Student: How does a binder grip a patch of loops where greasy side chains lie beside a positive charge and exposed backbone?

Tutor: It must cover the greasy parts without stranding the polar ones. The structures and binding changes we discuss are all computed, not measured.

Student: The target is Fas apoptotic inhibitory molecule 1: MSGDLVGVWEVALSDGVHRIEFEHGTTTGKRVIYIDGKEIVRRDWMFKLVGKETFNVGSVDTKATINIDAVSGFAYKYTLEINGKSLKTYM

The starting nanobody, numbered sequentially, is: EVQLVESGGGLVQPGGSLRLSCAASGRLSNVNAMGWYRQAPGKGRELVAGIRVRSGSAGYADSVKGRFTISRDNAKNTLYLQMNSLRPEDTAVYYCAFYLLYRLSGKYIEYDYWGQGTLVTVSS

Backbone model:
């Protein structure tokens, strides 16, 4: 549900600005990615709680990657990379 | 020092059942999740079922939902996989895996323990 929202990015690409939203559930490992409000990735249960999700954004399928890293026993860090270049974190 | 040992594999007819067990030979702390993976000949290793240790939440591959059940014995640190209604496509080597997420020298580290595997053959 919306209570697992952990990342929001706005990315300016050749076809306009896209909003990327990321949900992560630390009990199930759930990962959900929305682009401009549309769900494009859903993993309801993941064995590992950290890792990467790579997906396409925009009209020319620009590669994006969300990285999930542990910071403490109960806290995670989420970063977005576009074409291999990291963006600054939350807006 | 710590080893995961699977047992319970074997040859079974389609529609049959098997129960896999996985026991740790030593003490493990900070286990985040336990699970079963399988690898069929010529294919990559895939997650079959997992359980989050703290919450008891379980997840299953779509291909086994309703047929397989993962469980654990908290007192014995033993993981089980009950496999019912077995099909030829379930034939694979099944691996037990424990996922650890722990703190070392001020940072968090993930580590996996894997068993040696137990063969399950479903033959018509």
């Amino acid at each position: 549900m919306s209570g697992d929202l952990v990342g929001v990015w706005e990315v300016a690409l050749s076809d306009g600005v896209h909003r990327i939203e990321f949900e992560h559930g630390t009990t199930t490992g759930k990962r959900v990615i929305y682009i401009d409000g549309k769900e494009i990735v859903r993993r309801d249960w993941m064995f590992k709680l950290v890792g990467k999700e790579t997906f396409n954004v925009g009209s020319v399928d620009t590669k994006a990657t969300i990285n999930i890293d542990a910071v403490s026993g109960f806290a995670y860090k989420y970063t977005l990379e576009i074409n291999g270049k990291s963006l600054k974190t939350y807006m | 020092e710590v080893q995961l040992v699977e047992s319970g594999g074997g040859l079974v007819q389609p529609g049959g059942s098997l129960r896999l067990s996985c026991a740790a030979s030593g003490r493990l702390s900070n286990v985040n999740a336990m699970g079963w993976y399988r690898q069929a000949p010529g294919k990559g290793r895939e997650l079959v079922a997992g359980i989050r240790v703290r919450s008891g939440s379980a997840g299953y591959a779509d291909s086994v939902k309703g047929r397989f059940t993962i469980s654990r014995d908290n007192a014995k640190n033993t993981l089980y996989l009950q496999m019912n209604s077995l099909r030829p496509e379930d034939t694979a080597v099944y691996y037990c895996a424990f996922y650890l997420l722990y703190r070392l020298s001020g940072k968090y580290i993930e580590y996996d323990y894997w068993g040696q595997g137990t063969l399950v053959t479903v033959s018509s």

Tutor: Substitutions are in the binder, and the residues they touch are the target's. Each mutant comes from the parent, the best design so far.

Student: Ser57 hydrogen-bonds to Trp45, Ala58 grazes it, and Glu110 grazes Lys48 and Val50. How do S57G, A58T and E110T affect the favourability of binding?

Tutor: It falls sharply in the prediction, leaving no reliable complex. Losing the serine hydroxyl may contribute, but the substitutions are inseparable.

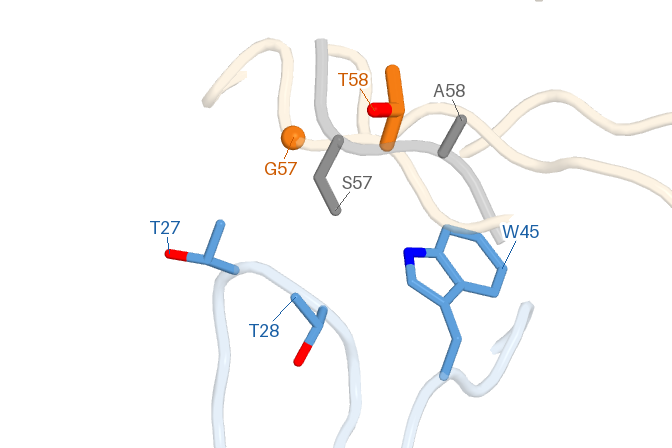
S57G and A58T near target Thr27, Thr28 and Trp45, with old side chains gray, new ones orange and target residues blue. Throughout, dashed lines are the polar contacts of just the one model drawn; the text goes by what most predictions agree on, which may be fewer bonds.

Student: Arg52 hydrogen-bonds to the backbone of Thr27, Met46 and Phe47 and lies against Trp45 and Leu49. Tyr99 touches Phe47 and Lys48, and Asp112 salt-bridges Lys48. Is R52P with Y99D and D112V an upgrade?

Tutor: No, a large predicted downgrade, with uncertain docking. Proline may distort CDR2, though it isn't tested alone.

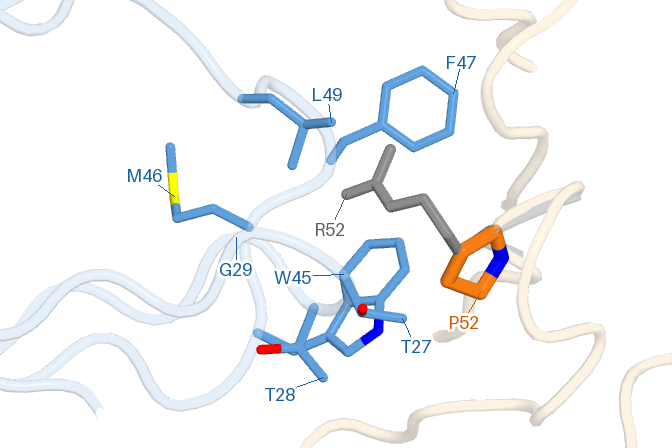
R52P near target Thr27, Trp45 and Phe47.

Student: Phe98 skims Phe47, beside Tyr99. True or false: F98Y with Y99Q costs binding.

Tutor: True, as modelled. Gln99 hydrogen-bonds to Phe47's backbone but leaves Lys48, and binder Tyr108 loses its bond to target Gly73. Those losses may outweigh the gain.

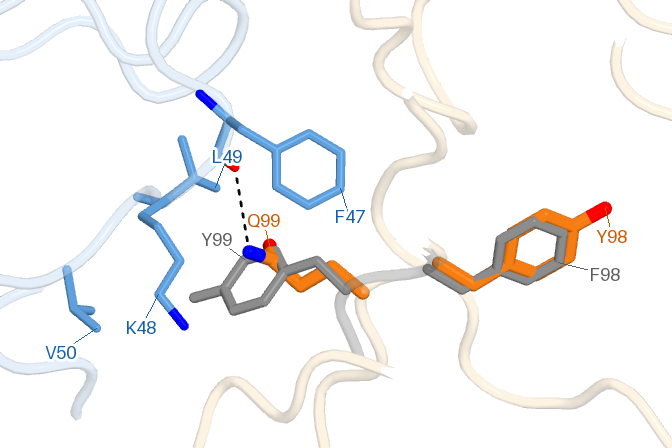
F98Y and Y99Q near target Phe47 and Lys48.

Student: Ala33 rests on Phe47. What do A33G, R52M and E110Y do together?

Tutor: Predicted binding drops steeply, and no placement is convincing. No single substitution can be blamed.

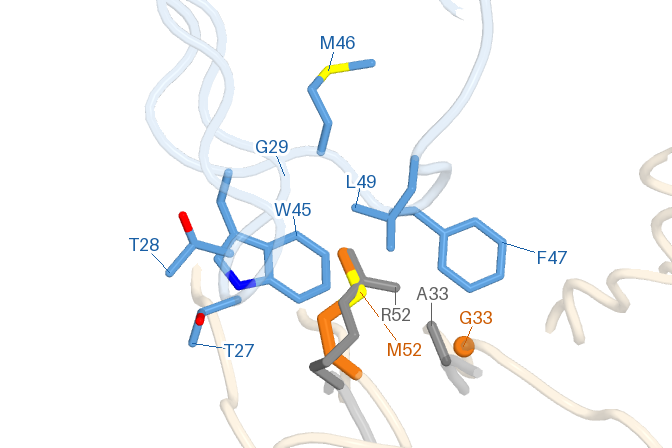
A33G and R52M near target Trp45, Phe47 and Leu49.

Student: Is R52T alone, replacing that backbone-bonding arginine, an upgrade?

Tutor: No, it's a severe downgrade in the model, with no settled fit. Threonine is probably too short to cover Trp45 and Leu49.

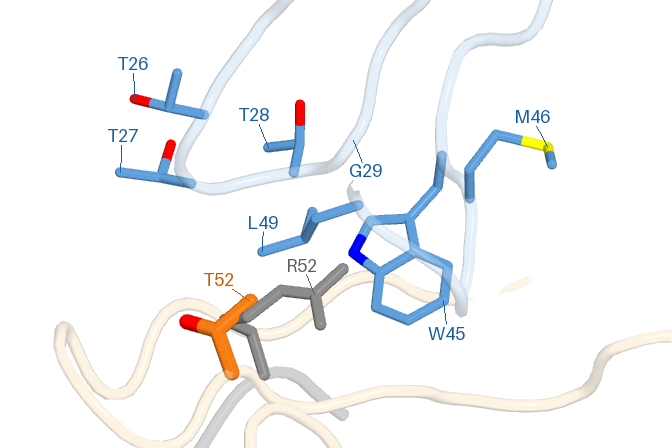
R52T near target Thr27, Trp45 and Leu49.

Student: Gly50 brushes Trp45. Would G50R with Y99K cost binding?

Tutor: Yes, heavily, and the predicted complex becomes doubtful. Arginine may crowd Trp45, or lysine may repel target Lys48.

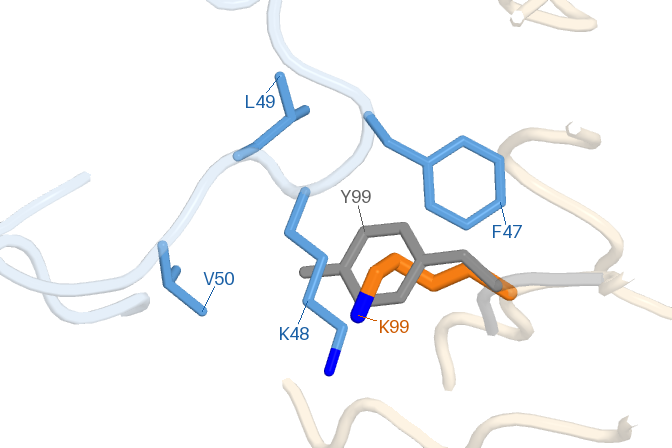
Y99K overlaid on the parent's pose, near target Phe47 and Lys48.

Student: How does Y99D alone, replacing the ring against Phe47 and Lys48, affect binding?

Tutor: Its computed favourability goes up, making this the parent. Asp99 still touches Phe47 and salt-bridges Lys48, so charge pairing probably helps. Binder Glu110 also gains a bond to target Leu49's backbone.

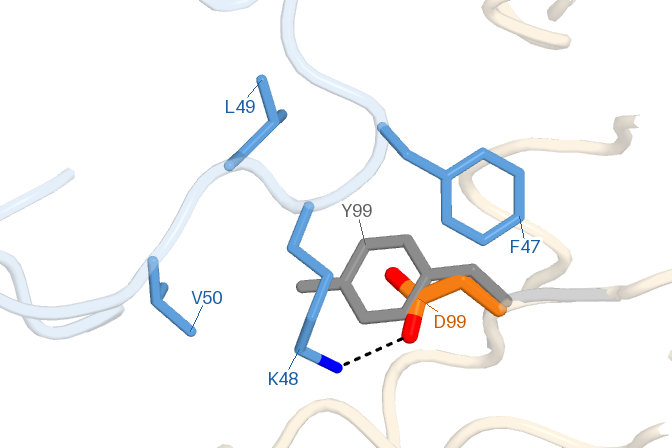
Y99D near target Phe47 and Lys48.

Student: Is D112K, at the other aspartate pairing with Lys48, an upgrade?

Tutor: No, a major predicted downgrade, without dependable docking. Like charges probably repel.

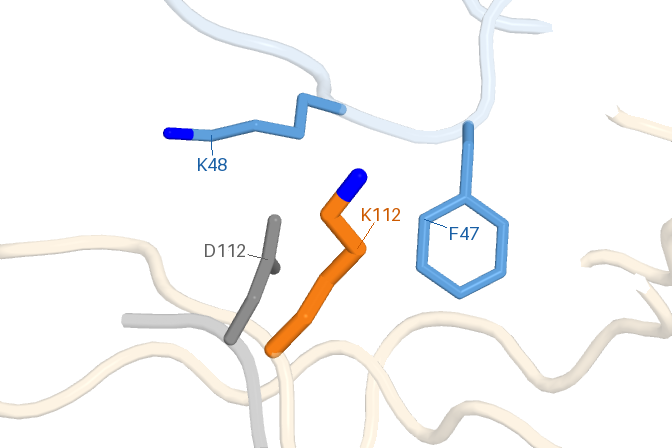
D112K near target Phe47 and Lys48.

Student: Ala97 sits against Phe47, and Tyr111 grazes Lys48. True or false: A97G with Y111H costs binding.

Tutor: True, binding is expected to weaken. Gly97 hardly reaches Phe47, and binder Asp112 loses its salt bridge. The missing methyl may matter, but it isn't isolated.

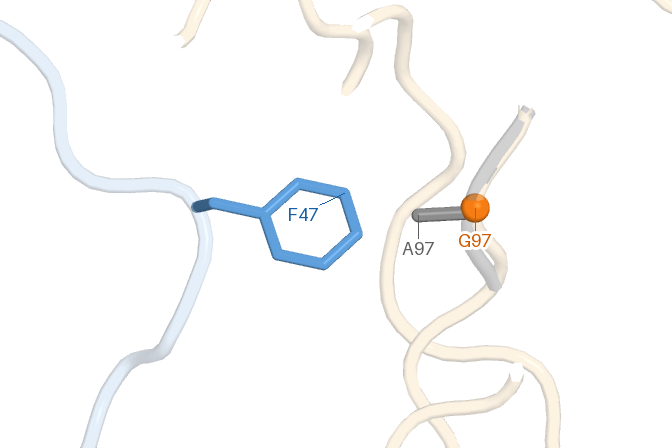
A97G near target Phe47.

Student: Gly35 just reaches Phe47. What does G35L do?

Tutor: Predicted binding plunges, with no credible complex. Leucine probably fills space the target's ring needs.

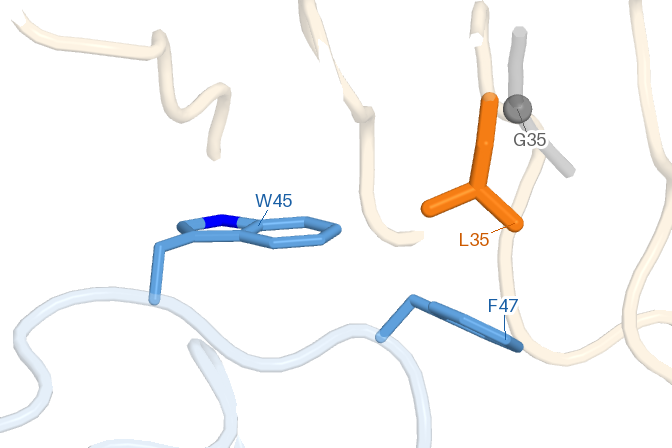
G35L near target Trp45 and Phe47.

Student: Is D112F, putting a ring in place of that Lys48 partner, an upgrade?

Tutor: No, it's modelled as far worse, its docking unresolved. The charge is gone, and the ring may be too bulky.

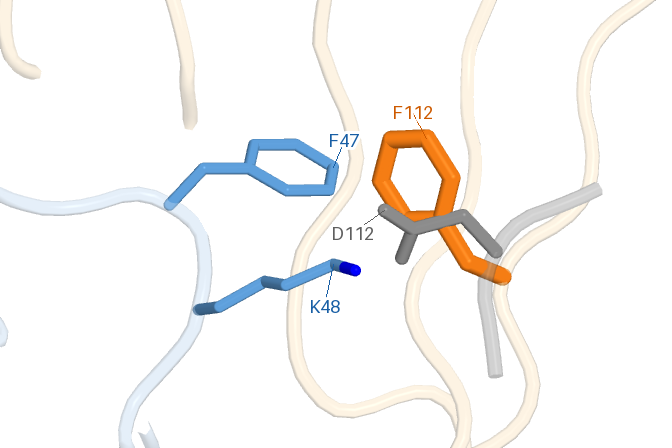
D112F near target Phe47 and Lys48.

Student: Would S57P with D99N, changing partners of Trp45 and Lys48, cost binding?

Tutor: Yes, binding is predicted to fall. Pro57 touches Thr28 and bonds to Trp45 through its backbone, but binder residues 99 and 110 both lose their salt bridges, a plausible cause.

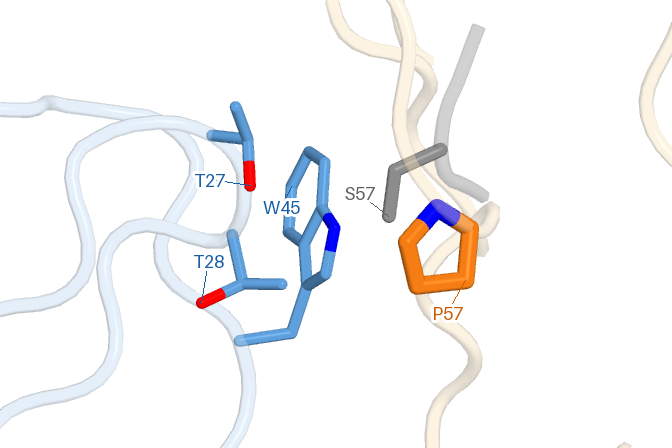
S57P near target Thr28 and Trp45.

Student: Arg52 still bonds to the target's backbone, while Glu110 contacts Lys48, Leu49 and Val50. How does R52L with E110D affect binding?

Tutor: Its predicted favourability rises, and both substitutions carry forward. Leu52 nestles against Thr28, Trp45, Phe47 and Leu49, binder Ser55 picks up Thr27's backbone, and Asp110 keeps the Lys48 salt bridge. Hydrophobic coverage may repay arginine's lost bonds, though either substitution could be responsible.

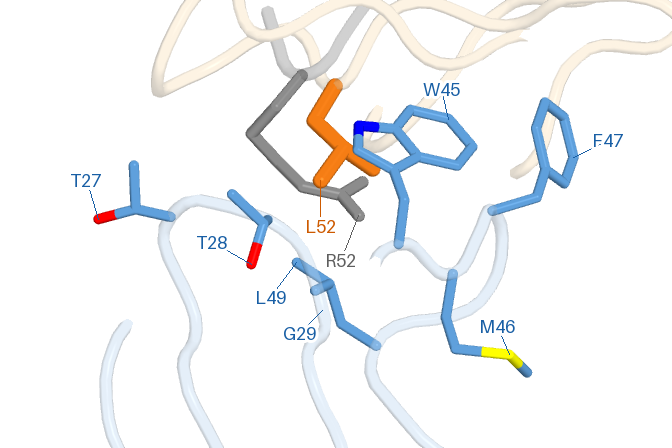
R52L near target Thr28, Trp45, Phe47 and Leu49.

Student: Is A33L, enlarging the alanine against Phe47, an upgrade?

Tutor: No, a steep computed downgrade, with no trustworthy fit. Leucine likely crowds the ring.

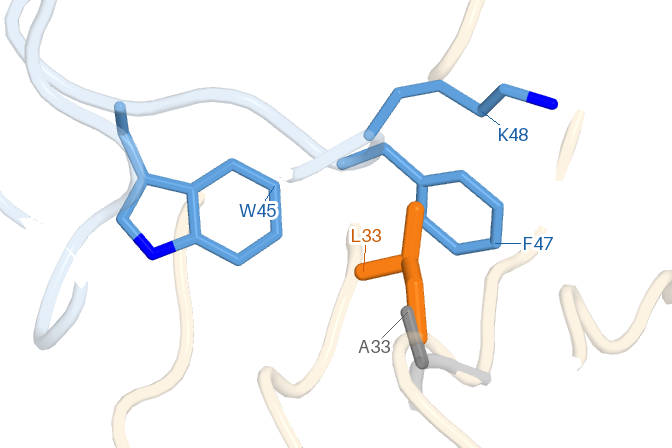
A33L overlaid on the parent's pose, near target Phe47.

Student: Ala58 skims Trp45, and Asp112 still pairs with Lys48. True or false: A58F with D112Q costs binding.

Tutor: True, a large predicted loss, with uncertain placement. Added bulk or lost charge could be responsible.

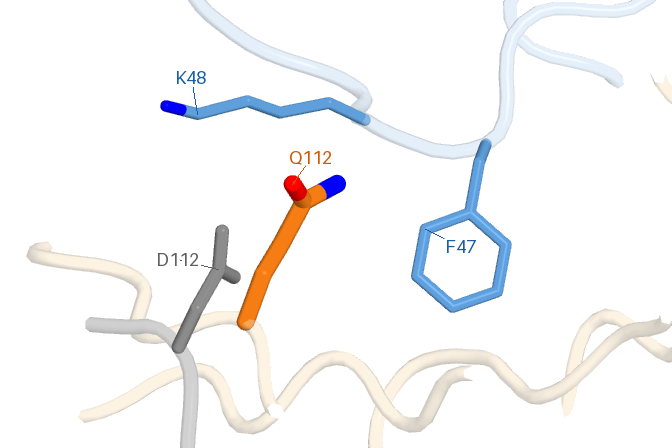
D112Q near target Phe47 and Lys48.

Student: Ser55 bonds to Thr27, Ala97 now only grazes Phe47, and Asp110 touches Lys48 and Val50. What do S55N, A97F and D110W do?

Tutor: Modelled binding falls drastically, leaving no clear complex. The new rings may not fit, and an acid is lost.

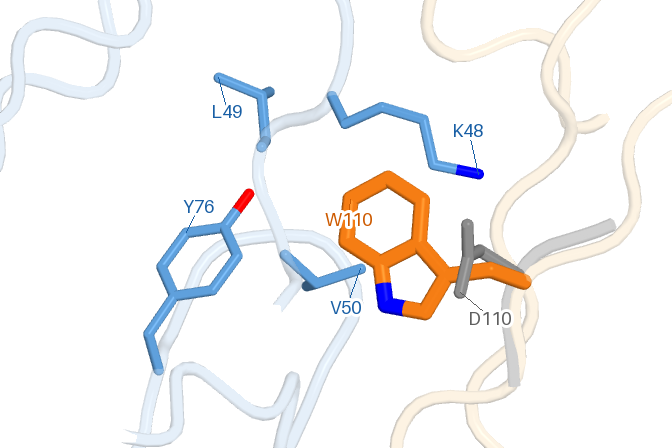
D110W overlaid on the parent's pose, near target Lys48 and Val50.

Student: Gly59 brushes Trp45, and Tyr108 lies along Ala70, Val71 and Ser72. Is G59P with Y108F an upgrade?

Tutor: No, it's predicted to be much worse, without reliable docking. Proline may strain the backbone, but the lost hydroxyl could also matter.

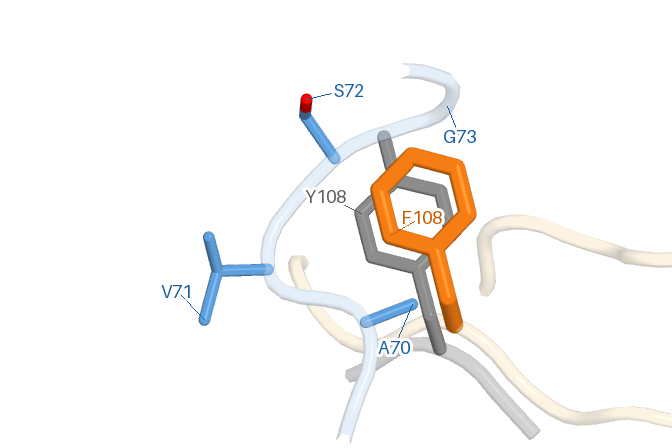
Y108F overlaid on the parent's pose, near target Ala70, Val71 and Ser72.

Student: Would A33S, at the alanine against Phe47, cost binding?

Tutor: No, predicted binding is about the same, so the parent stays. Ser33 keeps the contact and hydrogen-bonds to Phe47's backbone, perhaps just repaying the cost of burying a hydroxyl.

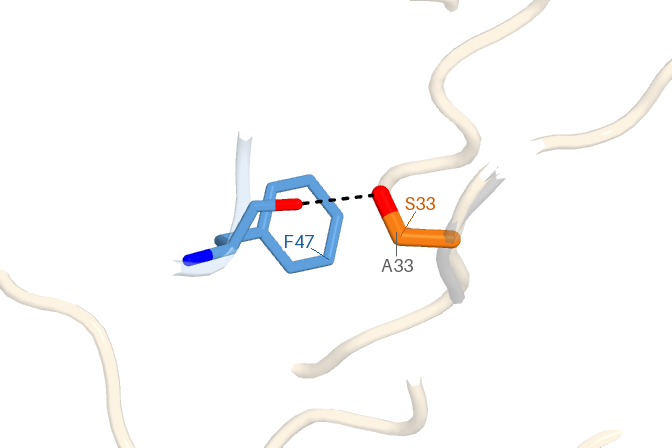
A33S near target Phe47.

Student: Asn32 has no steady contact, Ala33 touches Phe47, and Asp112 salt-bridges Lys48. How do N32L, A33S and D112V affect binding?

Tutor: Its computed favourability goes up, giving a new parent. Leu32 grazes Leu49, Ser33 bonds to Phe47's backbone, and binder Ala97 settles against that ring again. Val112 only skims Lys48, and binder Asp99 loses its salt bridge too, so the contacts don't readily explain the gain. A33S alone is neutral, and the others aren't isolated.

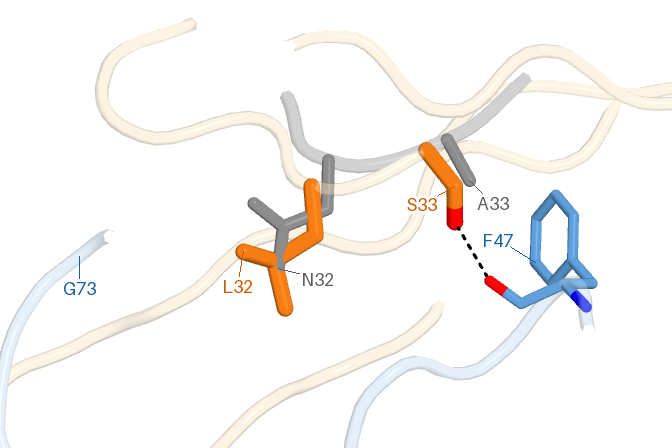
N32L and A33S near target Phe47 and Gly73.

Student: Which design is best overall?

Tutor: That last mutant, predicted to bind far better than the start, with a confidently modelled interface. It carries N32L, A33S, R52L, Y99D, E110D and D112V: EVQLVESGGGLVQPGGSLRLSCAASGRLSNVLSMGWYRQAPGKGRELVAGILVRSGSAGYADSVKGRFTISRDNAKNTLYLQMNSLRPEDTAVYYCAFDLLYRLSGKYIDYVYWGQGTLVTVSS

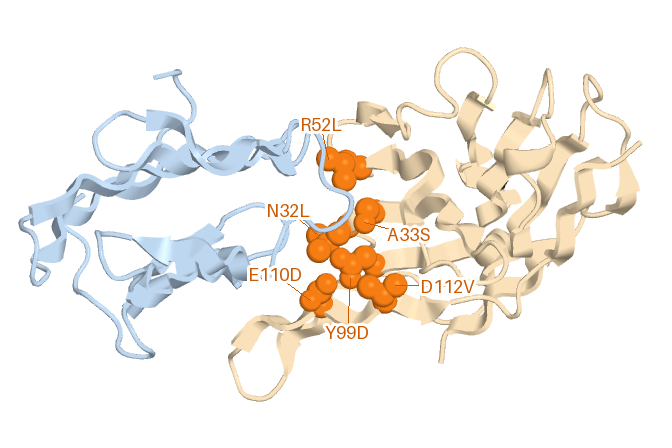
The final complex, with the target pale blue, the binder pale orange and changed side chains as orange spheres.

Student: So what does this target want?

Tutor: The predictions favor a snug pocket for target Phe47, lined by binder Tyr37, Leu47, Leu52 and Asp99, with small residues at 33, 35 and 97. Leucine at 52 also covers target Trp45 and Leu49. Binder Ser55 and Ser57 supply hydrogen bonds, while Leu101 and Tyr108 cover the stretch around target Ala70.

They also favor acid near target Lys48: aspartate beats tyrosine at binder position 99, and Asp110 holds the final salt bridge. Position 112 can give up its charge for valine, at least alongside N32L and A33S. Avoid lysine or phenylalanine there, leucine at 33 or 35, and threonine at 52.